# Fitting a minibinder to an IS200-like transposase domain

How does a small protein grip a surface that is mostly polar and rich in positive charge? This site, on a transposase IS200-like domain-containing protein from Bacteroidota, mixes lysines and arginines with small polar side chains and a few aromatic rings. Water already suits many of these groups, and a binder must compete with it.

Target sequence: MEPGYYYHIYKDANGTENIFREDENYQFFPRQYARYLDEVVNTYAYCLIPNHFHLLVGVKEEEQLKSTFPKFGTLEKLISKQFANFFSSYTQSFNKVYDRRGSLFVKNFKRTPILDERQWQETFLYIHLNPVKHGFVKDHQDWKWSSWHAYQSLNRPLNLNRAYFNNFFDGWEHVRNIIEVKKEWLMNKNLE

Starting binder: DRERILDALDELFDLADEFFDGRDRSFDEVIAAIRAVADRHGVSDEDFEKTKDYVRDSVDGDEISLDDFENVLGGLSVIYEDGDDPSDYSFRR

Every structure and binding effect described here is computed, not measured. Each round makes substitutions in the template, the best design so far. Residues belong to the binder unless marked as the target's.

## Helix 4 and the loop beyond it

Round 1 makes N71E and F91Y. Asn71 and Phe91 form backbone hydrogen bonds to target Ser88 and Arg101, respectively. What happens to binding?

Result: It is predicted to rise, and this variant becomes the template. Glu71 keeps the backbone bond, while Tyr91 rests against target Arg101. Added negative charge may suit this basic surface, but neither substitution is tested alone.

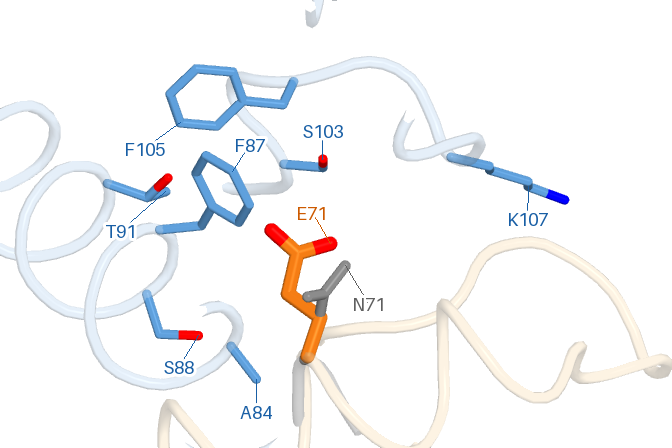
N71E near target Ser88, Ser103 and Lys107, with the old side chain gray, the new one orange and target residues blue. In every panel, a dashed line is a polar contact in that particular model; only those that persist from model to model count as bonds in the text.

Round 2 makes D67F and D82G. Asp67 forms a salt bridge with target Arg111, and Asp82 with target Arg35. Where does the variant land relative to the template?

Result: Below it in predicted binding, so the template stays. Phe67 lies against target Asn108 and Arg111, and Gly82 has no lasting contact. The new packing probably fails to repay the lost charge pairs.

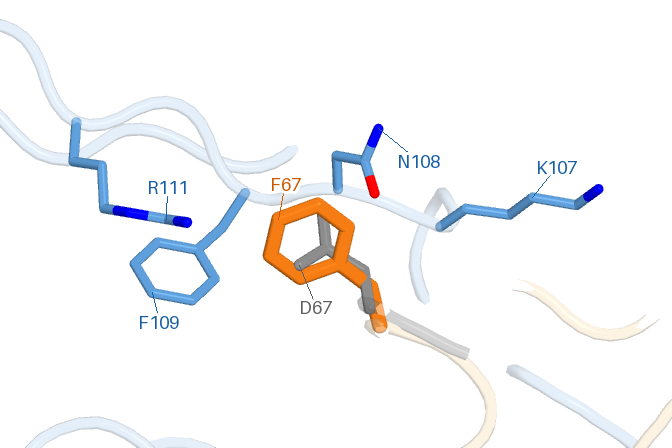
D67F beside target Asn108 and Arg111.

Round 3 makes E70R, D82P and Y89F. Glu70 hydrogen-bonds to target Ser80, Asp82 pairs with target Arg35, and Tyr89 leans on target Gln92. True or false: these substitutions boost affinity.

Result: False; predicted affinity falls sharply, and the variant is dropped. No reliable bound arrangement emerges. Arginine may be repelled by the target's lysines, and proline may disturb helix 4 while removing a charge pair.

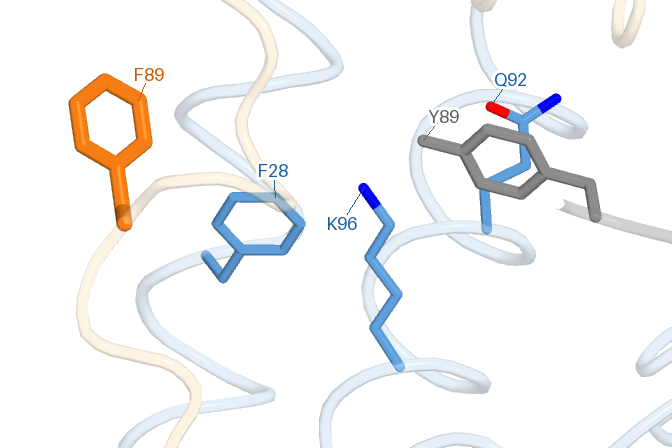
Y89F near target Gln92 and Lys96, with the variant laid onto the earlier design's pose.

## Helices 1 and 4 along the target's helical face

Round 4 makes D17R, G74Y and Y89L. Asp17 packs and pairs with target Lys77, Gly74 grazes target Ala84, Asn85 and Ser88, and Tyr89 meets target Gln92. Is a colleague right to expect poorer binding?

Result: Yes, it is predicted to be much poorer, and the template stays. The binder cannot be placed with confidence. Plausibly, arginine repels target Lys77 and tyrosine overfills the space beside position 74.

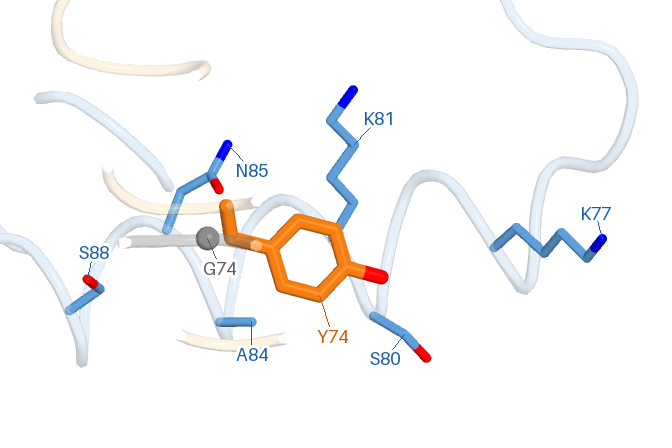
G74Y among target Ala84, Asn85 and Ser88.

Round 5 makes E70I, E71D and D84L. Glu70 hydrogen-bonds to target Ser80, Glu71 has its backbone bond to target Ser88, and Asp84 has no regular partner. Does this make a weaker binder?

Result: Yes, weaker by prediction, and it is set aside. The binder shifts, Ile70 only brushes target Ala84 and Ser88, and Asp71 adds hydrogen bonds to target Ser88 and Ser103. Elsewhere, Asp14 gains a salt bridge to target Lys77, while Asp68 loses packing against target Lys107. These mixed changes offer no clear explanation.

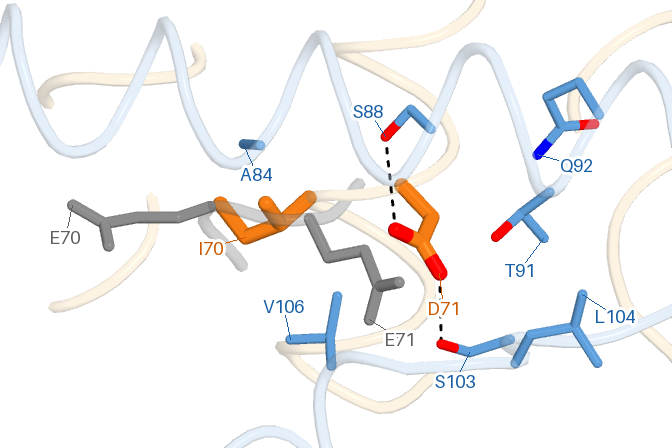
E71D and E70I near target Ala84, Ser88 and Ser103.

Round 6 makes D10Y, A16Y and V78T. Asp10 pairs with target Lys81, Ala16 skims target Lys77, and Val78 nestles against target Tyr36, Asn85 and Ser89. What happens to binding?

Result: It is predicted to drop steeply, so the template stands. Without a dependable model of the complex, the cause is uncertain. Losing a salt bridge and putting a hydroxyl where valine packs could both contribute.

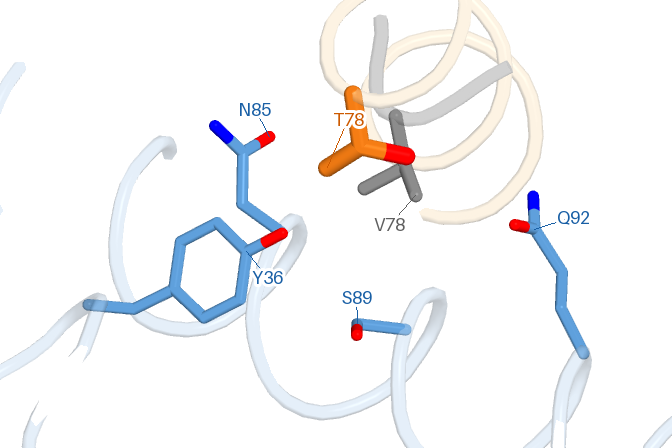
V78T beside target Tyr36, Asn85 and Ser89.

Round 7 makes F13W and I79D. Phe13 lies against target Lys81 and Ala84, and Ile79 against target Gln92. Where does this variant land?

Result: Far below the template in predicted binding, and it is discarded. Its placement on the target is unresolved. Swapping a hydrophobic helix residue for aspartate may cost both packing and helix stability, though this round cannot separate that from the larger ring.

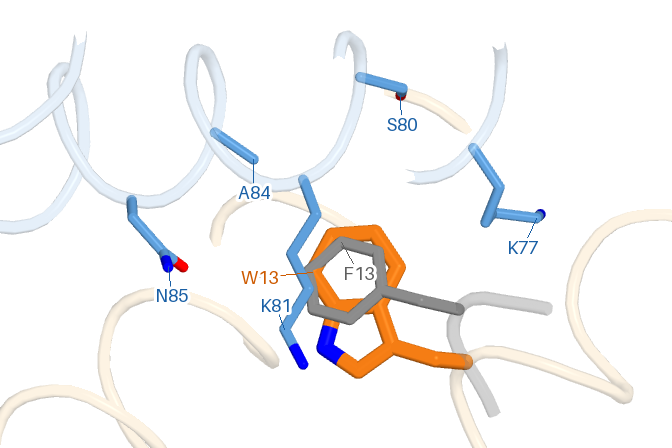
F13W near target Ser80, Lys81 and Ala84.

## Helix 4 and its flanks

Round 8 makes E81F and D84K. Neither Glu81 nor Asp84 touches the target consistently. True or false: affinity improves.

Result: False; computed affinity falls a long way, and the template is kept. No trustworthy pose is found, and direct contacts do not explain the loss. Removing acids and adding lysine may reduce long-range attraction to the basic site.

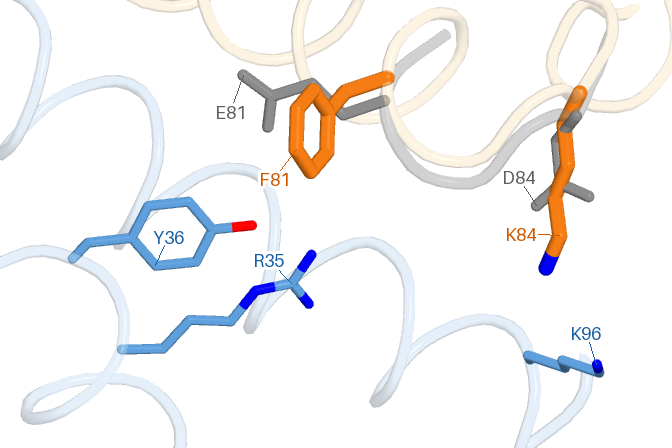
D84K and E81F with target Arg35, Tyr36 and Lys96.

Round 9 makes Y54V and E71N. Tyr54, in helix 3, hydrogen-bonds to target Gln92, and Glu71 makes a backbone bond to target Ser88. A colleague suspects weaker binding; do you agree?

Result: The prediction agrees, by a wide margin, and the template stays. The modelled complex is too uncertain to read. The lost tyrosine bond, the lost charge or both may be responsible.

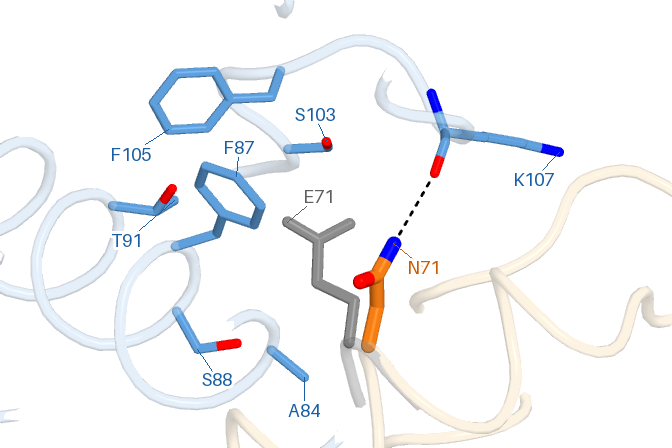
E71N near target Ser88, Ser103 and Lys107.

## Helix 1 and the middle of helix 4

Round 10 makes F13W, D14E and G74A. Phe13 rests on target Lys81 and Ala84. Asp14 scarcely reaches target Phe72 and Lys77, and Gly74 grazes target Ala84, Asn85 and Ser88. Is this a weaker binder?

Result: No, it is predicted to be far stronger, and it becomes the template. Trp13 extends its packing to target Phe72 and Ser80. Glu14 lies against target Phe72 and Gly73, hydrogen-bonding to the target backbone at Gly73 and Thr74 and to that threonine's side chain. Ala74 settles against target Ala84 and Asn85.

The binder shifts, giving up the Tyr54 bond to target Gln92 and the Asp67 salt bridge to target Arg111. A broader ring, a longer acid and an added methyl seem to close gaps together, so none takes sole credit. Tryptophan's presence here also casts suspicion on I79D in round 7.

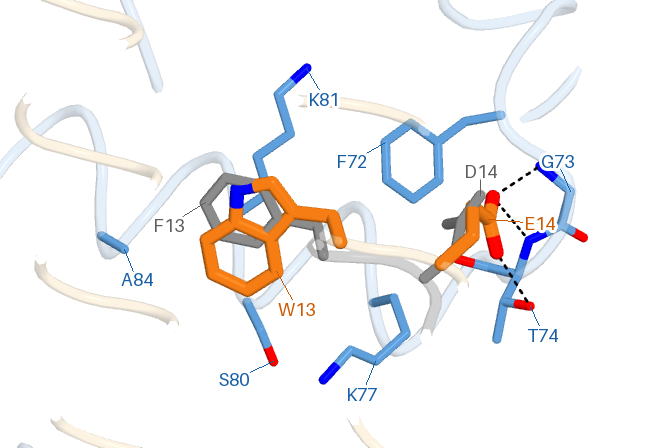
F13W and D14E beside target Phe72, Gly73, Thr74 and Lys81.

Round 11 makes E71N, A74G and Y91F, all returns to starting residues. Ala74 sits against target Ala84 and Asn85. Glu71 now only brushes target Ser103 and Lys107, and Tyr91 target Arg101 and Gly102. What happens to binding?

Result: It is predicted to fall greatly, so the template holds. Phe91 packs against target Arg101, but Asn71 and Gly74 make only glancing contacts, and Val78 loses target Ser88. The missing methyl may loosen the fit and the helix, though the lost charge could also matter.

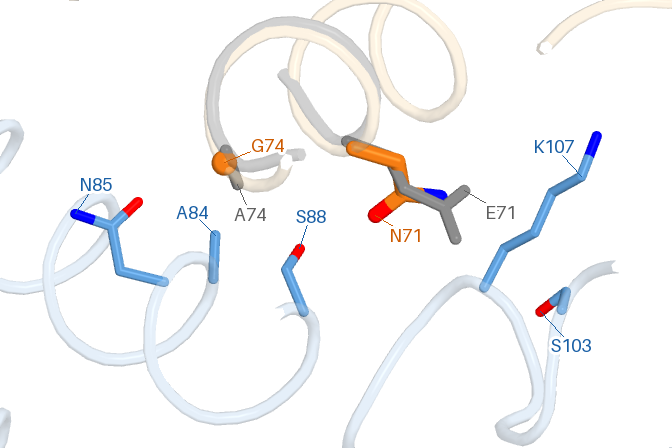
A74G and E71N near target Ala84, Asn85, Ser88 and Lys107.

Round 12 makes E14L, D67I and V78H. Glu14 holds the target loop at Phe72 to Thr74, Asp67 hydrogen-bonds to target Asn108, and Val78 contacts target Asn85, Ser88, Ser89 and Gln92. Where does the variant land?

Result: Far below the template in modelled binding, and it is dropped. In a shifted pose, Ile67 meets target Phe109 and Arg111, while His78 meets target Tyr36 and bonds to the backbone of target Asn85. Leu14 lets go of the loop, however, and Asp10 loses target Phe72 and Lys81. The helix 1 losses probably outweigh the gains.

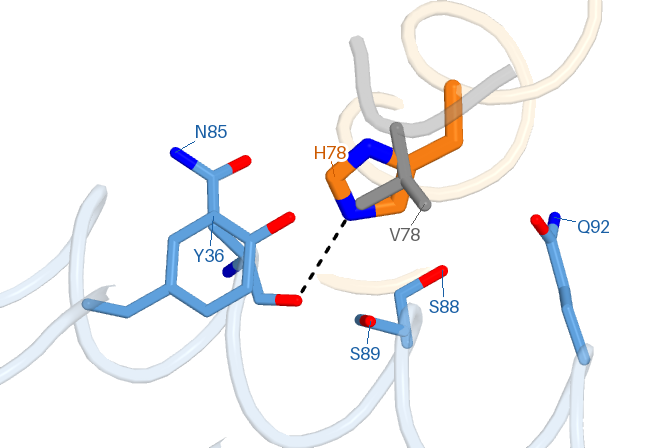
V78H among target Tyr36, Asn85 and Ser88.

Round 13 makes E14K and D68E. Glu14 hydrogen-bonds to target Gly73 and Thr74, and Asp68 pairs with target Lys107. True or false: these substitutions raise affinity.

Result: False; expected affinity is much lower, and the template stays. Glu68 preserves the salt bridge, whereas Lys14 merely skims target Lys71 and Gly73. This points to position 14, where lysine cannot accept hydrogen bonds as glutamate does.

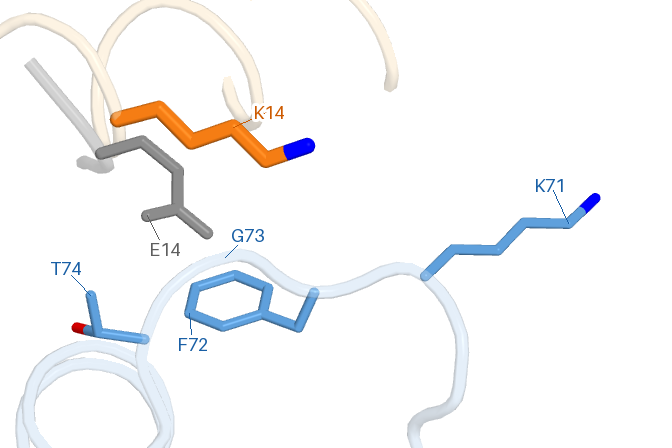
E14K beside target Lys71, Phe72, Gly73 and Thr74.

Round 14 makes E71K and S77E. Glu71 lightly touches target Ser103 and Lys107, as Ser77 does target Asn85. Is a colleague right that binding suffers?

Result: Yes, predicted binding declines, and the variant is set aside. Lys71 lies against target Lys107, and Glu77 pairs with target Lys81 and contacts target Asn85. Yet Trp13 loses packing with target Ser80, and Glu14 with target Gly73. Adjacent positive charges or a loosened helix 1 may outweigh the new bridge.

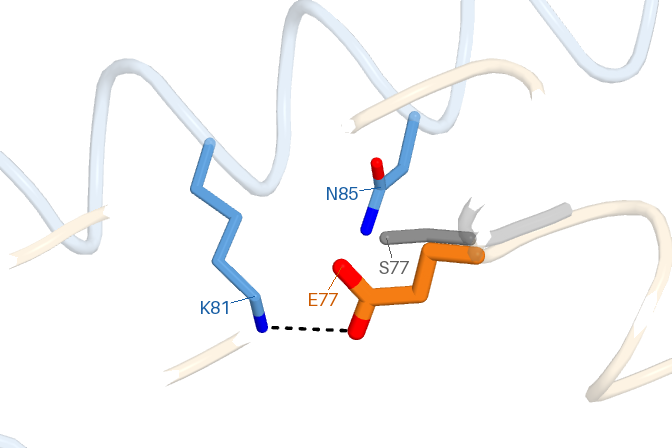
S77E with target Lys81 and Asn85.

Round 15 makes W13E and D17Q. Trp13 spans target Phe72, Ser80, Lys81 and Ala84, and Asp17 pairs with target Lys77. Does this weaken the binder?

Result: Yes, severely according to the prediction, so the template remains. No convincing complex is modelled. Glutamate probably cannot replace the ring's broad surface, and neutral glutamine cannot form a salt bridge.

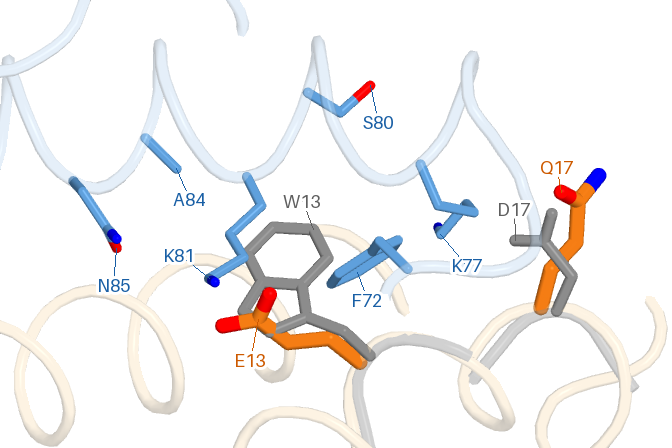
W13E and D17Q near target Phe72, Lys77 and Lys81, with the variant laid onto the earlier design's pose.

## Position 67 and the binder's tail

Round 16 makes D67H, Y89H and R92Y. Asp67 hydrogen-bonds to target Asn108, Tyr89 leans on target Gln92, and Arg92 has no stable contact. What happens to binding?

Result: It is predicted to stay about level, and the template is retained. His67 rests against target Lys107, which loses its salt bridge with Asp68. Neither His89 nor Tyr92 engages the target steadily. The lost contacts may contribute little, or the new packing may offset them.

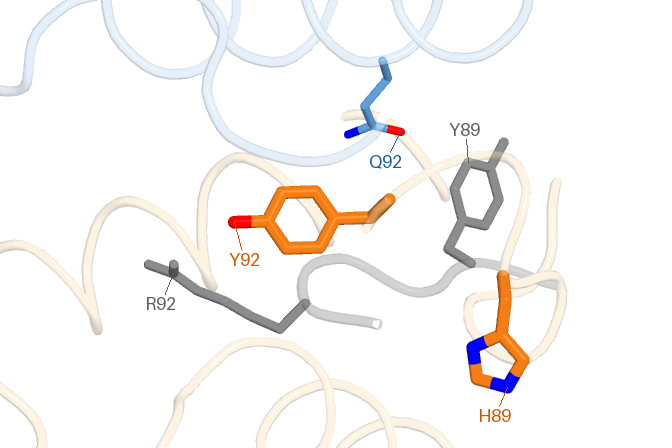
R92Y and Y89H with target Gln92, showing the old binder laid onto the new pose.

## The whole interface

The best design is the round 10 template, which carries F13W, D14E, N71E, G74A and F91Y. It has a confidently modelled interface and is predicted to bind far better than the start.

Final binder: DRERILDALDELWELADEFFDGRDRSFDEVIAAIRAVADRHGVSDEDFEKTKDYVRDSVDGDEISLDDFEEVLAGLSVIYEDGDDPSDYSYRR

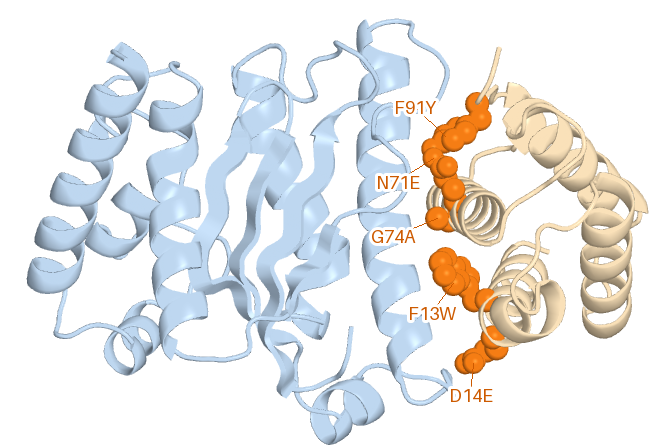
The final complex, with the target pale blue, the binder pale orange and side chains that differ from the start as orange spheres.

The predictions favor an interface carried by helices 1 and 4, although grouped substitutions leave each position's role an inference. On helix 1, they favor a broad aromatic at 13 and a glutamate at 14 that reaches the target loop, flanked by Asp10 and Asp17 pairing with target Lys81 and Lys77. On helix 4, they favor compact nonpolar side chains, alanine at 74 and valine at 78, with acids at 70, 71 and 82. Positions 67, 89 and 92 appear more forgiving.

The predictions argue against adding positive charge, stripping acids from this face, crowding position 74, or putting polar groups at 78 and 79. They also disfavor new contacts gained at the expense of helix 1's hold on the target.